Client: How does my starting antibody Fv sit on its target, a DUF732 domain-containing protein from Prochlorococcus?

Target: MKSFLFLLFLFSNSLYPVFSQSNLLESVKKNPNEARNICNKFREFNSKGISASSDKAIEYISKRNKLTPVNAEIFSIYVIGLHCPDII

Starting design: VH: EVQLVESGGGLVKPGGSLRLSCAASGFTFPNAKMHWVRQTPEKRLEWVATIDVLGIYTYFPDSVKGRFTISRDNAKNSLYLQMNSLRAEDTAVYYCARFPVVPDDPNIDENKVWGQGTTVTVSS VL: DIVMTQTPLSLSVTPGQPASISCKSSQRDPDPDYKSRVNWYLQKPGQSPQLLIYYVSNRASGVPDRFSGSGSGTDFTLKISRVEAEDVGVYYCMQILNNLITFGGGTKVEIK

In silico complex, binder last:
Amino acid sequence: MKSFLFLLFLFSNSLYPVFSQSNLLESVKKNPNEARNICNKFREFNSKGISASSDKAIEYISKRNKLTPVNAEIFSIYVIGLHCPDII
Amino acid sequence: EVQLVESGGGLVKPGGSLRLSCAASGFTFPNAKMHWVRQTPEKRLEWVATIDVLGIYTYFPDSVKGRFTISRDNAKNSLYLQMNSLRAEDTAVYYCARFPVVPDDPNIDENKVWGQGTTVTVSS
Amino acid sequence: DIVMTQTPLSLSVTPGQPASISCKSSQRDPDPDYKSRVNWYLQKPGQSPQLLIYYVSNRASGVPDRFSGSGSGTDFTLKISRVEAEDVGVYYCMQILNNLITFGGGTKVEIK
Repeated sequence: MKSFLFLLFLFSNSLYPVFSQSNLLESVKKNPNEARNICNKFREFNSKGISASSDKAIEYISKRNKLTPVNAEIFSIYVIGLHCPDII
Repeated sequence: EVQLVESGGGLVKPGGSLRLSCAASGFTFPNAKMHWVRQTPEKRLEWVATIDVLGIYTYFPDSVKGRFTISRDNAKNSLYLQMNSLRAEDTAVYYCARFPVVPDDPNIDENKVWGQGTTVTVSS
Repeated sequence: DIVMTQTPLSLSVTPGQPASISCKSSQRDPDPDYKSRVNWYLQKPGQSPQLLIYYVSNRASGVPDRFSGSGSGTDFTLKISRVEAEDVGVYYCMQILNNLITFGGGTKVEIK
């Protein structure tokens, strides 16, 4: 008997990037004290002429929060939008 | 194989508009900060635009600010440059590009890539 | 505005001899504890720019060790210890500072 088990998983779980970004947003919402502390660090950077979206600020968040550089950028965007939208 | 492919260049009169596209493949495009850089006929390289990974923050030099906009469609792995009120000095080869994001970047092969460029000519 | 002043404008080099290219930034990075984000590119005839050096001194993958970068503050240098025929093209420095990106004017390197 020819037996060709064509068992192809129809779907990948390709929602990974979107789901990861949603989880970062929820993390920011659930930790408002940490977000405010990060906003204070961003104000310190701004006082030195350093943008919170600069590579220096992203590296700081990456190390501080143990995030990849891309997730640190996303995390920072959420922190700024929710807690300190005046940050540059 | 990491690739950036620009398209949409052409001849346009001063005051006109063009929309450039950049198709990305071989890396996770939604995780990449993206840039447009142009090269003038005199071979000067000039930065034109930057967009963050979410498409929320954009940055431009004064020479194009207010005339150019940058956008991205992460679902289509595509980057765009809308150029309005074009001037003769906007004549250039336009590249989409990535830049390294940390020292000793373990993803340098992705983060160093430039496209082949698309030519924009602004002439009467 | 940040200006990157690149010198010399051109070099004609005997094969096997060293070459040195300088870039000077009009603005110092305000954080002295952070390595400057200065890159060097080579554009060979008919090609897109190719990254040689990033963050002042890190060689990109596949770049021969005869290329080295150095500098700090406002002054940055690319050195080629022994120029080869394949090194011909235009070299550009570039700086990223607070999301502003500026290229040097370029240095054309030719074989004598």

Consultant: Every structure and binding verdict here comes from computation, with no experimental measurement behind it. Numbering is sequential along each chain; binder residues carry VH or VL, and unprefixed residues are the target's.

VH V53, VH L54 and VH Y57 in CDR-H2 cover a hydrophobic helical patch formed by I74, I77 and Y78, while VH D52 lies near the like-charged E73. VL D29 and VL R37 form salt bridges with K56 and D55, respectively. In CDR-L3, VL N98 and VL N99 hydrogen-bond to the target loop spanning G49 to S53.

Client: What do VL D31W and VL N99E do in the first round?

Consultant: The pair ranks worse. Originally, VL D31 in CDR-L1 rests against I50 and K56, and VL N99 hydrogen-bonds to S51 and S53. The variant has no reliable placement, so harm from the added bulk or relocated charge is only a guess.

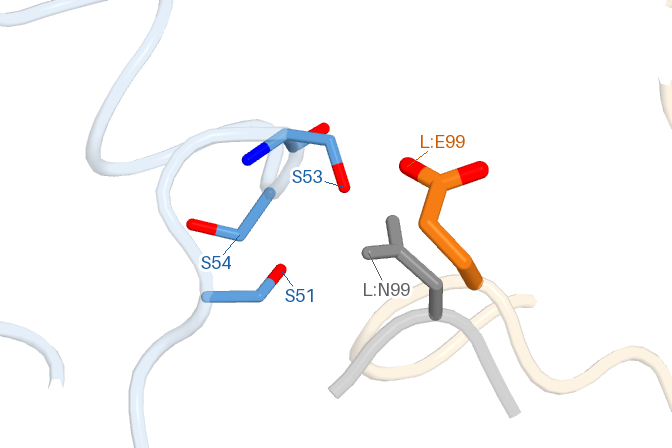
VL N99E near S51, S53 and S54, with the old side chain gray, the new one orange and target residues blue. Throughout, dashed lines are the polar contacts of just the one model drawn; only those that persist from model to model count as bonds in the text.

Client: What about VH L54N with VL N99P?

Consultant: Predicted binding is weaker. The leucine covering I74, I77 and Y78 turns polar, and proline lacks the amide that bonds to the target serines. Either could matter, but the new arrangement is uncertain.

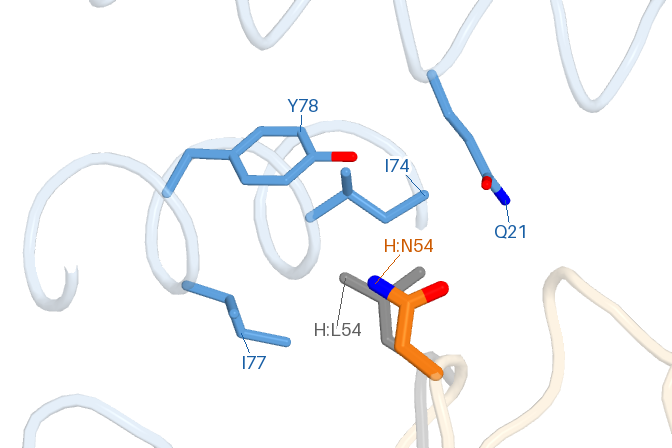
VH L54N, overlaid on the earlier pose, near I74, I77 and Y78.

Client: And VL D31G with VL N98L?

Consultant: Computed binding goes down, with no dependable pose. Glycine has no side chain to lay against I50 and K56, and leucine's side chain cannot reproduce the hydrogen bonds from VL N98 to the G49 and S51 backbone.

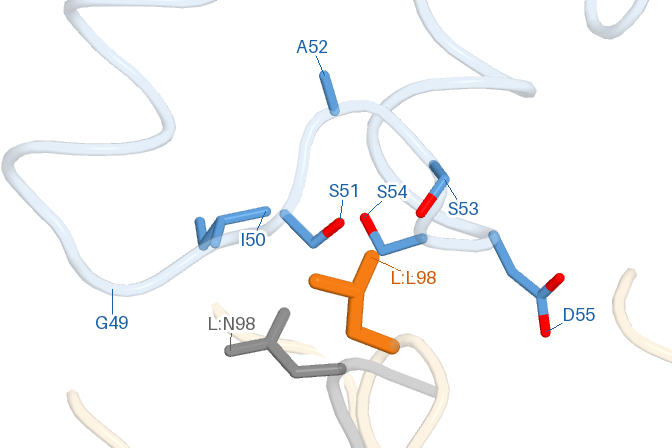
VL N98L, overlaid on the earlier pose, beside target residues G49 to D55.

Client: How do VL Y55Q and VL N98T fare?

Consultant: They are inferior by the score. VL Y55 in CDR-L2 only grazes D55, whereas VL N98 grips the target loop. Threonine may be too short for that job, though the variant's contacts are unresolved.

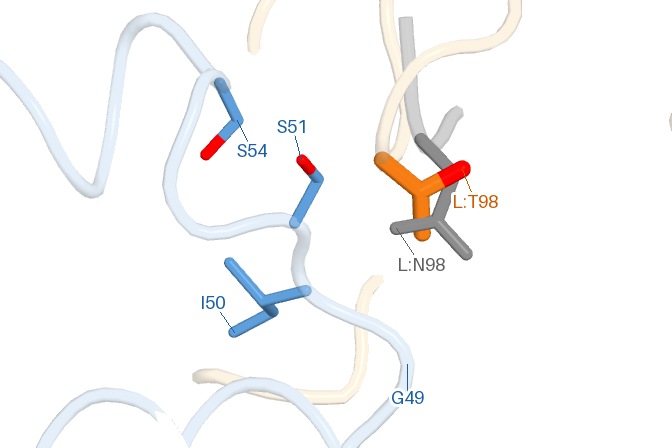
VL N98T beside G49, I50, S51 and S54.

Client: Suppose VL N98T comes with VH Y57D instead?

Consultant: That also ranks worse, so the starting design remains the current lead. A small acid replaces the ring lying on I77, plausibly a poor match for a hydrophobic surface. The pose is unreliable, and neither mutation is isolated.

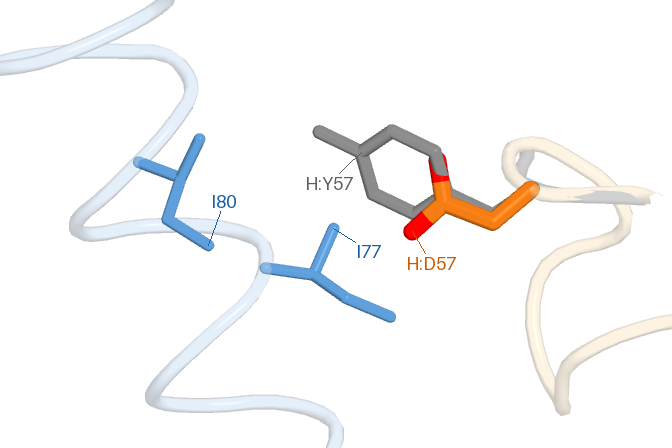
VH Y57D, overlaid on the earlier pose, near I77 and I80.

Client: What happens with VH D52N and VH V102F?

Consultant: Predicted binding is far stronger, and this becomes the current lead. VH N52 hydrogen-bonds to E73, replacing a like-charge encounter. In CDR-H3, where valine merely brushes P69, VH F102 nestles against D55, I58, E59 and P69. Meanwhile, VL R37 switches its salt bridge from D55 to E59. Both reduced repulsion and fuller packing could contribute.

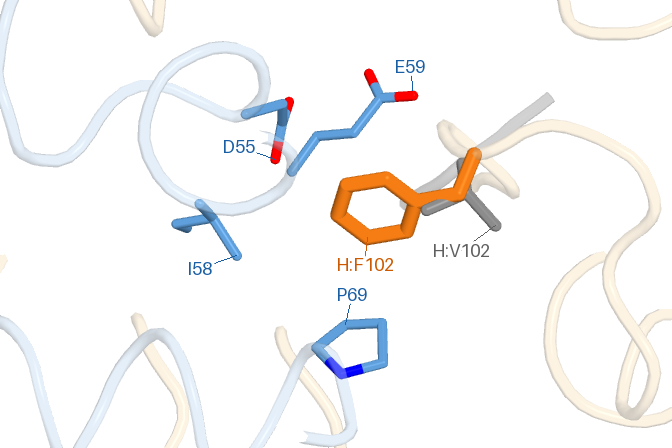
VH V102F among D55, I58, E59 and P69.

Client: On that background, what about VH P103Y and VL Y34W?

Consultant: The predicted effect is strongly negative. VH Y103 gains a backbone hydrogen bond to E59, and VL W34 adds Y60 to the existing K56 contact. However, VH F102 loses I58 and VL D31 loses I50. Perhaps the proline holds CDR-H3 in a useful shape.

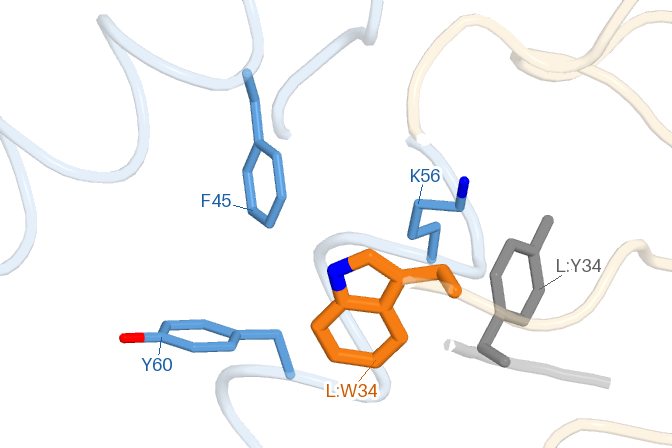
VL Y34W near F45, K56 and Y60.

Client: And VH N31R with VH N52I?

Consultant: Computed binding goes down. In CDR-H1, VH R31 keeps the V70 contact and adds a hydrogen bond to N71, but VH I52 only presses against E73, without the amide's bond. Placing hydrocarbon against that acid may outweigh the gain.

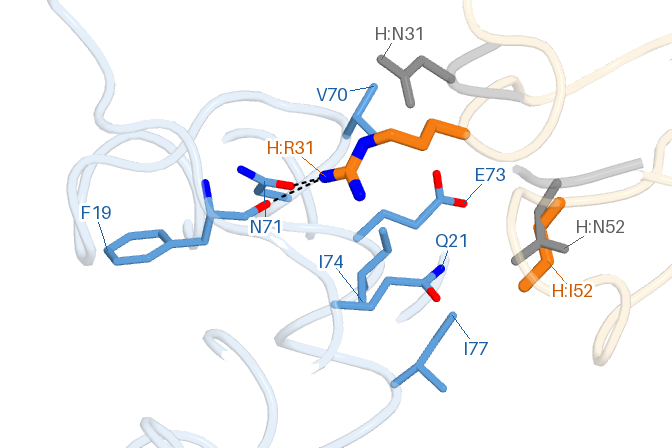
VH N31R and VH N52I near V70, N71, E73, I74 and I77.

Client: What comes of VH A32P with VL Y34W?

Consultant: This pair is superior by the score and joins the current lead. The larger ring of VL W34 spans K56, E59 and Y60. VH P32 just reaches V70, and its neighbor VH K33 gains a bond to the S53 backbone and contact with E73, although the bond from VH N52 to E73 disappears. Proline may help by shaping CDR-H1. Tryptophan's presence here also suggests that VH P103Y drives the earlier drop.

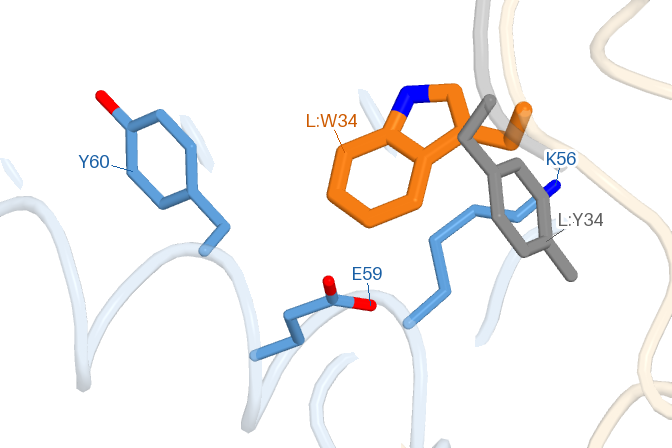
VL Y34W beside K56, E59 and Y60.

Client: How about VH P30L and VH K33F?

Consultant: They rank far worse, with no trustworthy placement. VH P30 only skims V70, but VH K33 bonds to the S53 backbone and pairs with D55. A phenylalanine side chain can do neither, making it the likelier cause.

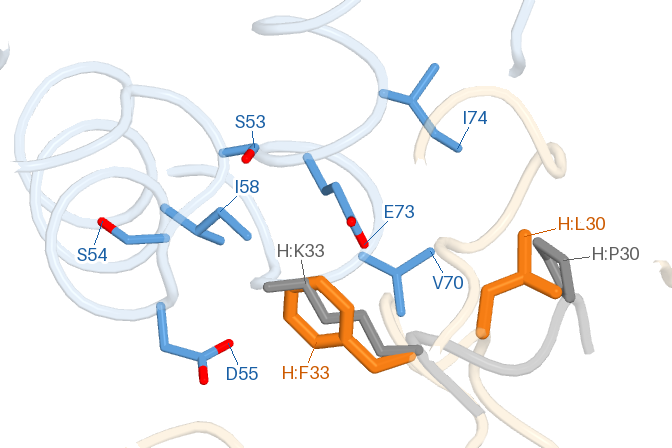
VH K33F and VH P30L, overlaid on the earlier pose, near S53, D55, V70 and E73.

Client: What do VL R37Y and VL I96Y give?

Consultant: Predicted binding is weaker. VL Y37 hydrogen-bonds to E59 and the D55 backbone, and VL Y96 meets D55 more fully than isoleucine does. Yet the E59 salt bridge is gone, and neutral rings may compensate poorly on this acidic patch.

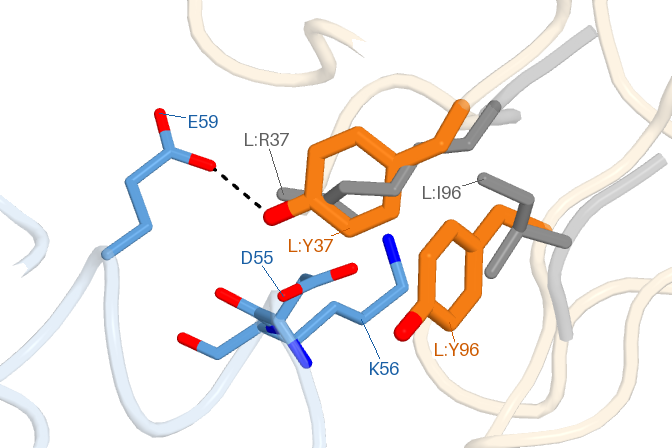
VL R37Y and VL I96Y near D55, K56 and E59.

Client: And VH I56R with VH P103D?

Consultant: Computed binding goes down sharply. VH R56 makes fuller contact with I77, while VH D103, like the proline, hardly reaches E59. VH F102 loses D55 and VH K33 loses its packing on E73. A looser CDR-H3, an acid near E59 or a charge beside I77 could each be responsible.

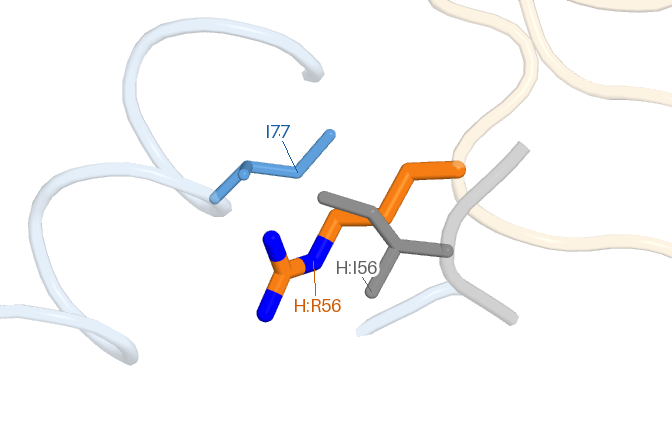
VH I56R beside I77.

Client: What is the effect of VH V53L and VL N98D?

Consultant: The predicted effect is negative. VH L53 adds V70 to its contacts, but neighboring VH L54 loses I74. VL D98 holds S51 while giving up I50 and the G49 backbone bond, possibly because aspartate lacks the amide's hydrogen-bond donor.

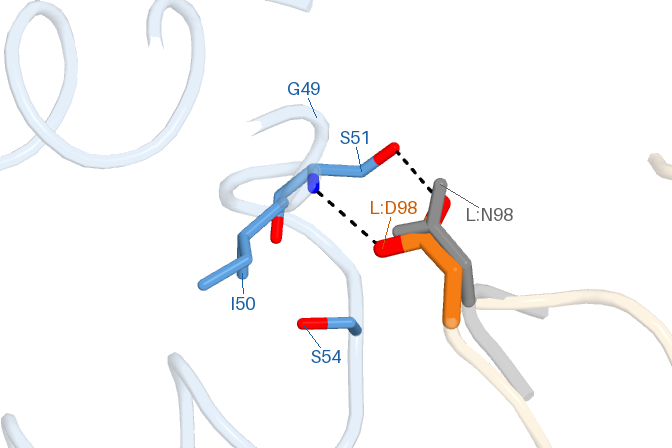
VL N98D beside G49, I50, S51 and S54.

Client: What about VL W34Y with VL N98P?

Consultant: The variant is far inferior by the score, and its pose is uncertain. It shrinks the ring covering K56, E59 and Y60 and removes the amide holding the target loop. Proline might also distort CDR-L3.

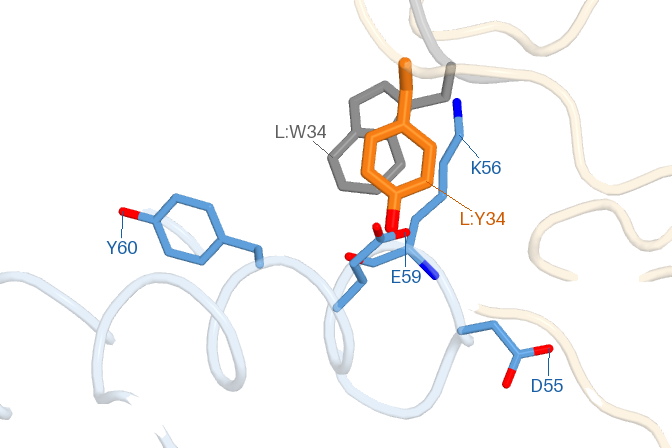
VL W34Y near D55, K56, E59 and Y60.

Client: How do VH L54Q and VL N99V compare with the current lead?

Consultant: They rank worse. VH Q54 still lies on I74 and I77, but is more polar than leucine. VL V99 trades the S53 hydrogen bond for contact with S54. Each seems a poorer chemical match despite staying in touch.

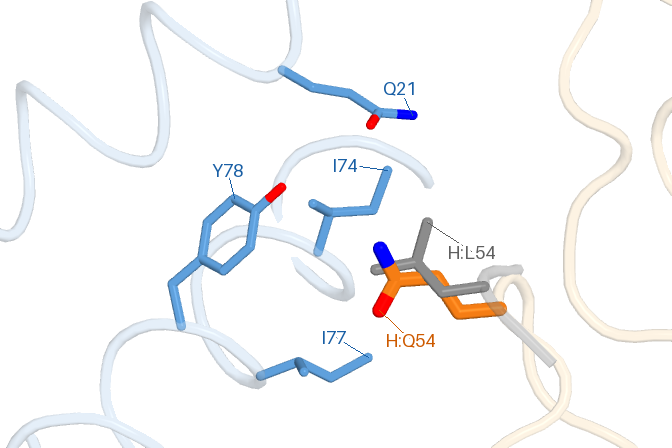
VH L54Q near Q21, I74, I77 and Y78.

Client: And VL D31L with VL N99D?

Consultant: Predicted binding is weaker. VL L31 adds F45 to I50 and K56, and VL D99 bonds to S51 as well as S53, so the contacts alone do not explain it. Losing a negative charge near K56 is one possibility.

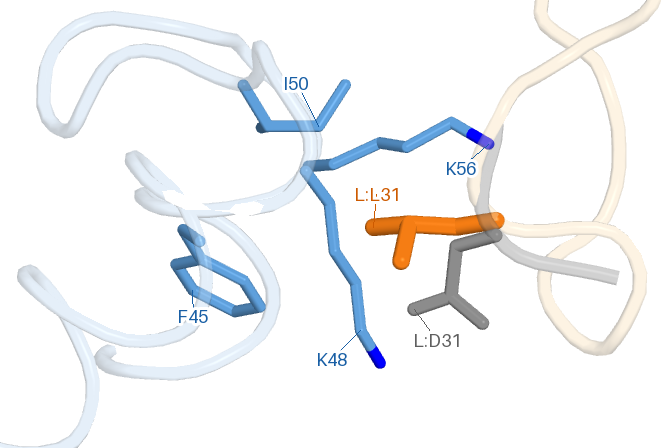
VL D31L near F45, K48, I50 and K56, with the old binder overlaid on the new pose.

Client: What happens with VH N52D and VL R37K?

Consultant: Computed binding is essentially unchanged, and the current lead stays. VH D52 settles against I77, while VL K37 forms a salt bridge with D55 in place of arginine's with E59. Aspartate thus appears tolerable here, which cautions against crediting the earlier large gain to charge relief alone.

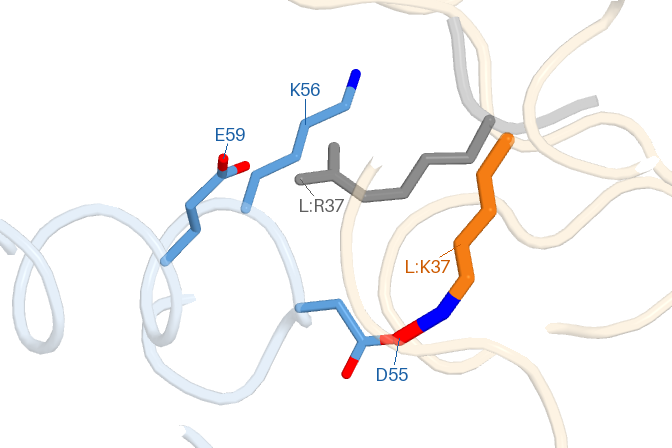
VL R37K near D55, K56 and E59.

Client: And VL R37N with VL I96K?

Consultant: Computed binding goes up, and both mutations are kept. VL N37 gives up the E59 salt bridge and only grazes D55, while VL K96 turns isoleucine's marginal contact into packing and a salt bridge with D55. VH K33 and VH V53 also gain backbone hydrogen bonds to E73. Compared with the tyrosine pair, this suggests the patch favors a positive charge, which CDR-L3 can supply.

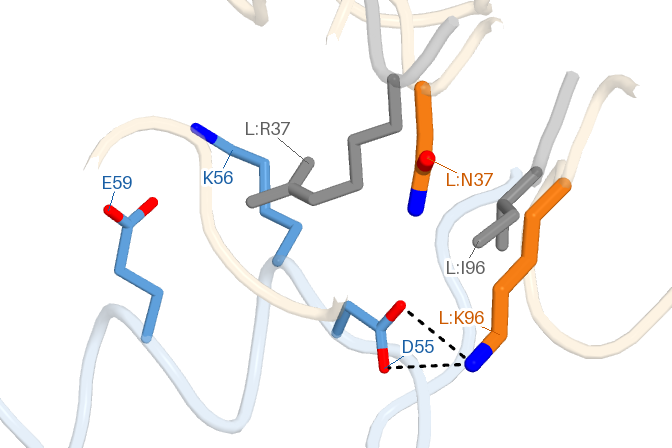
VL R37N and VL I96K near D55, K56 and E59.

Client: Which design is best overall?

Consultant: That one, which ranks far better than the start and has a confidently predicted interface. It carries VH A32P, VH D52N, VH V102F, VL Y34W, VL R37N and VL I96K.

Final design: VH: EVQLVESGGGLVKPGGSLRLSCAASGFTFPNPKMHWVRQTPEKRLEWVATINVLGIYTYFPDSVKGRFTISRDNAKNSLYLQMNSLRAEDTAVYYCARFPVFPDDPNIDENKVWGQGTTVTVSS VL: DIVMTQTPLSLSVTPGQPASISCKSSQRDPDPDWKSNVNWYLQKPGQSPQLLIYYVSNRASGVPDRFSGSGSGTDFTLKISRVEAEDVGVYYCMQKLNNLITFGGGTKVEIK

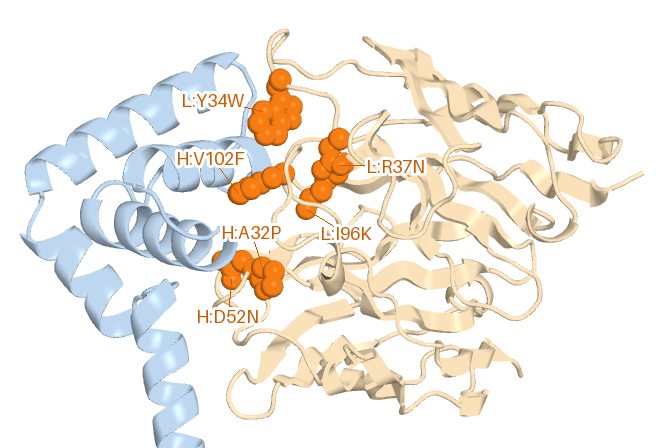
The final complex, with the target pale blue, the binder pale orange and side chains that differ from the start as orange spheres.

Client: So what does this target want from a binder?

Consultant: The predictions favor hydrophobic cover from VH V53 and VH L54 around I74, I77 and Y78, with aromatic rings at VH F102 against I58 and P69 and at VL W34 against K56 and E59. They favor complementary charges, with VH K33 and VL K96 at D55 and VL D31 at K56, and small amides at VL N98 and VL N99 for the serine-rich target loop.

They disfavor replacing those amides, making VH L54 polar, exchanging the positive charges near D55 for aromatic rings, or replacing VH P103, even though it makes little contact. Because the mutations come in pairs, each single-position preference remains an inference.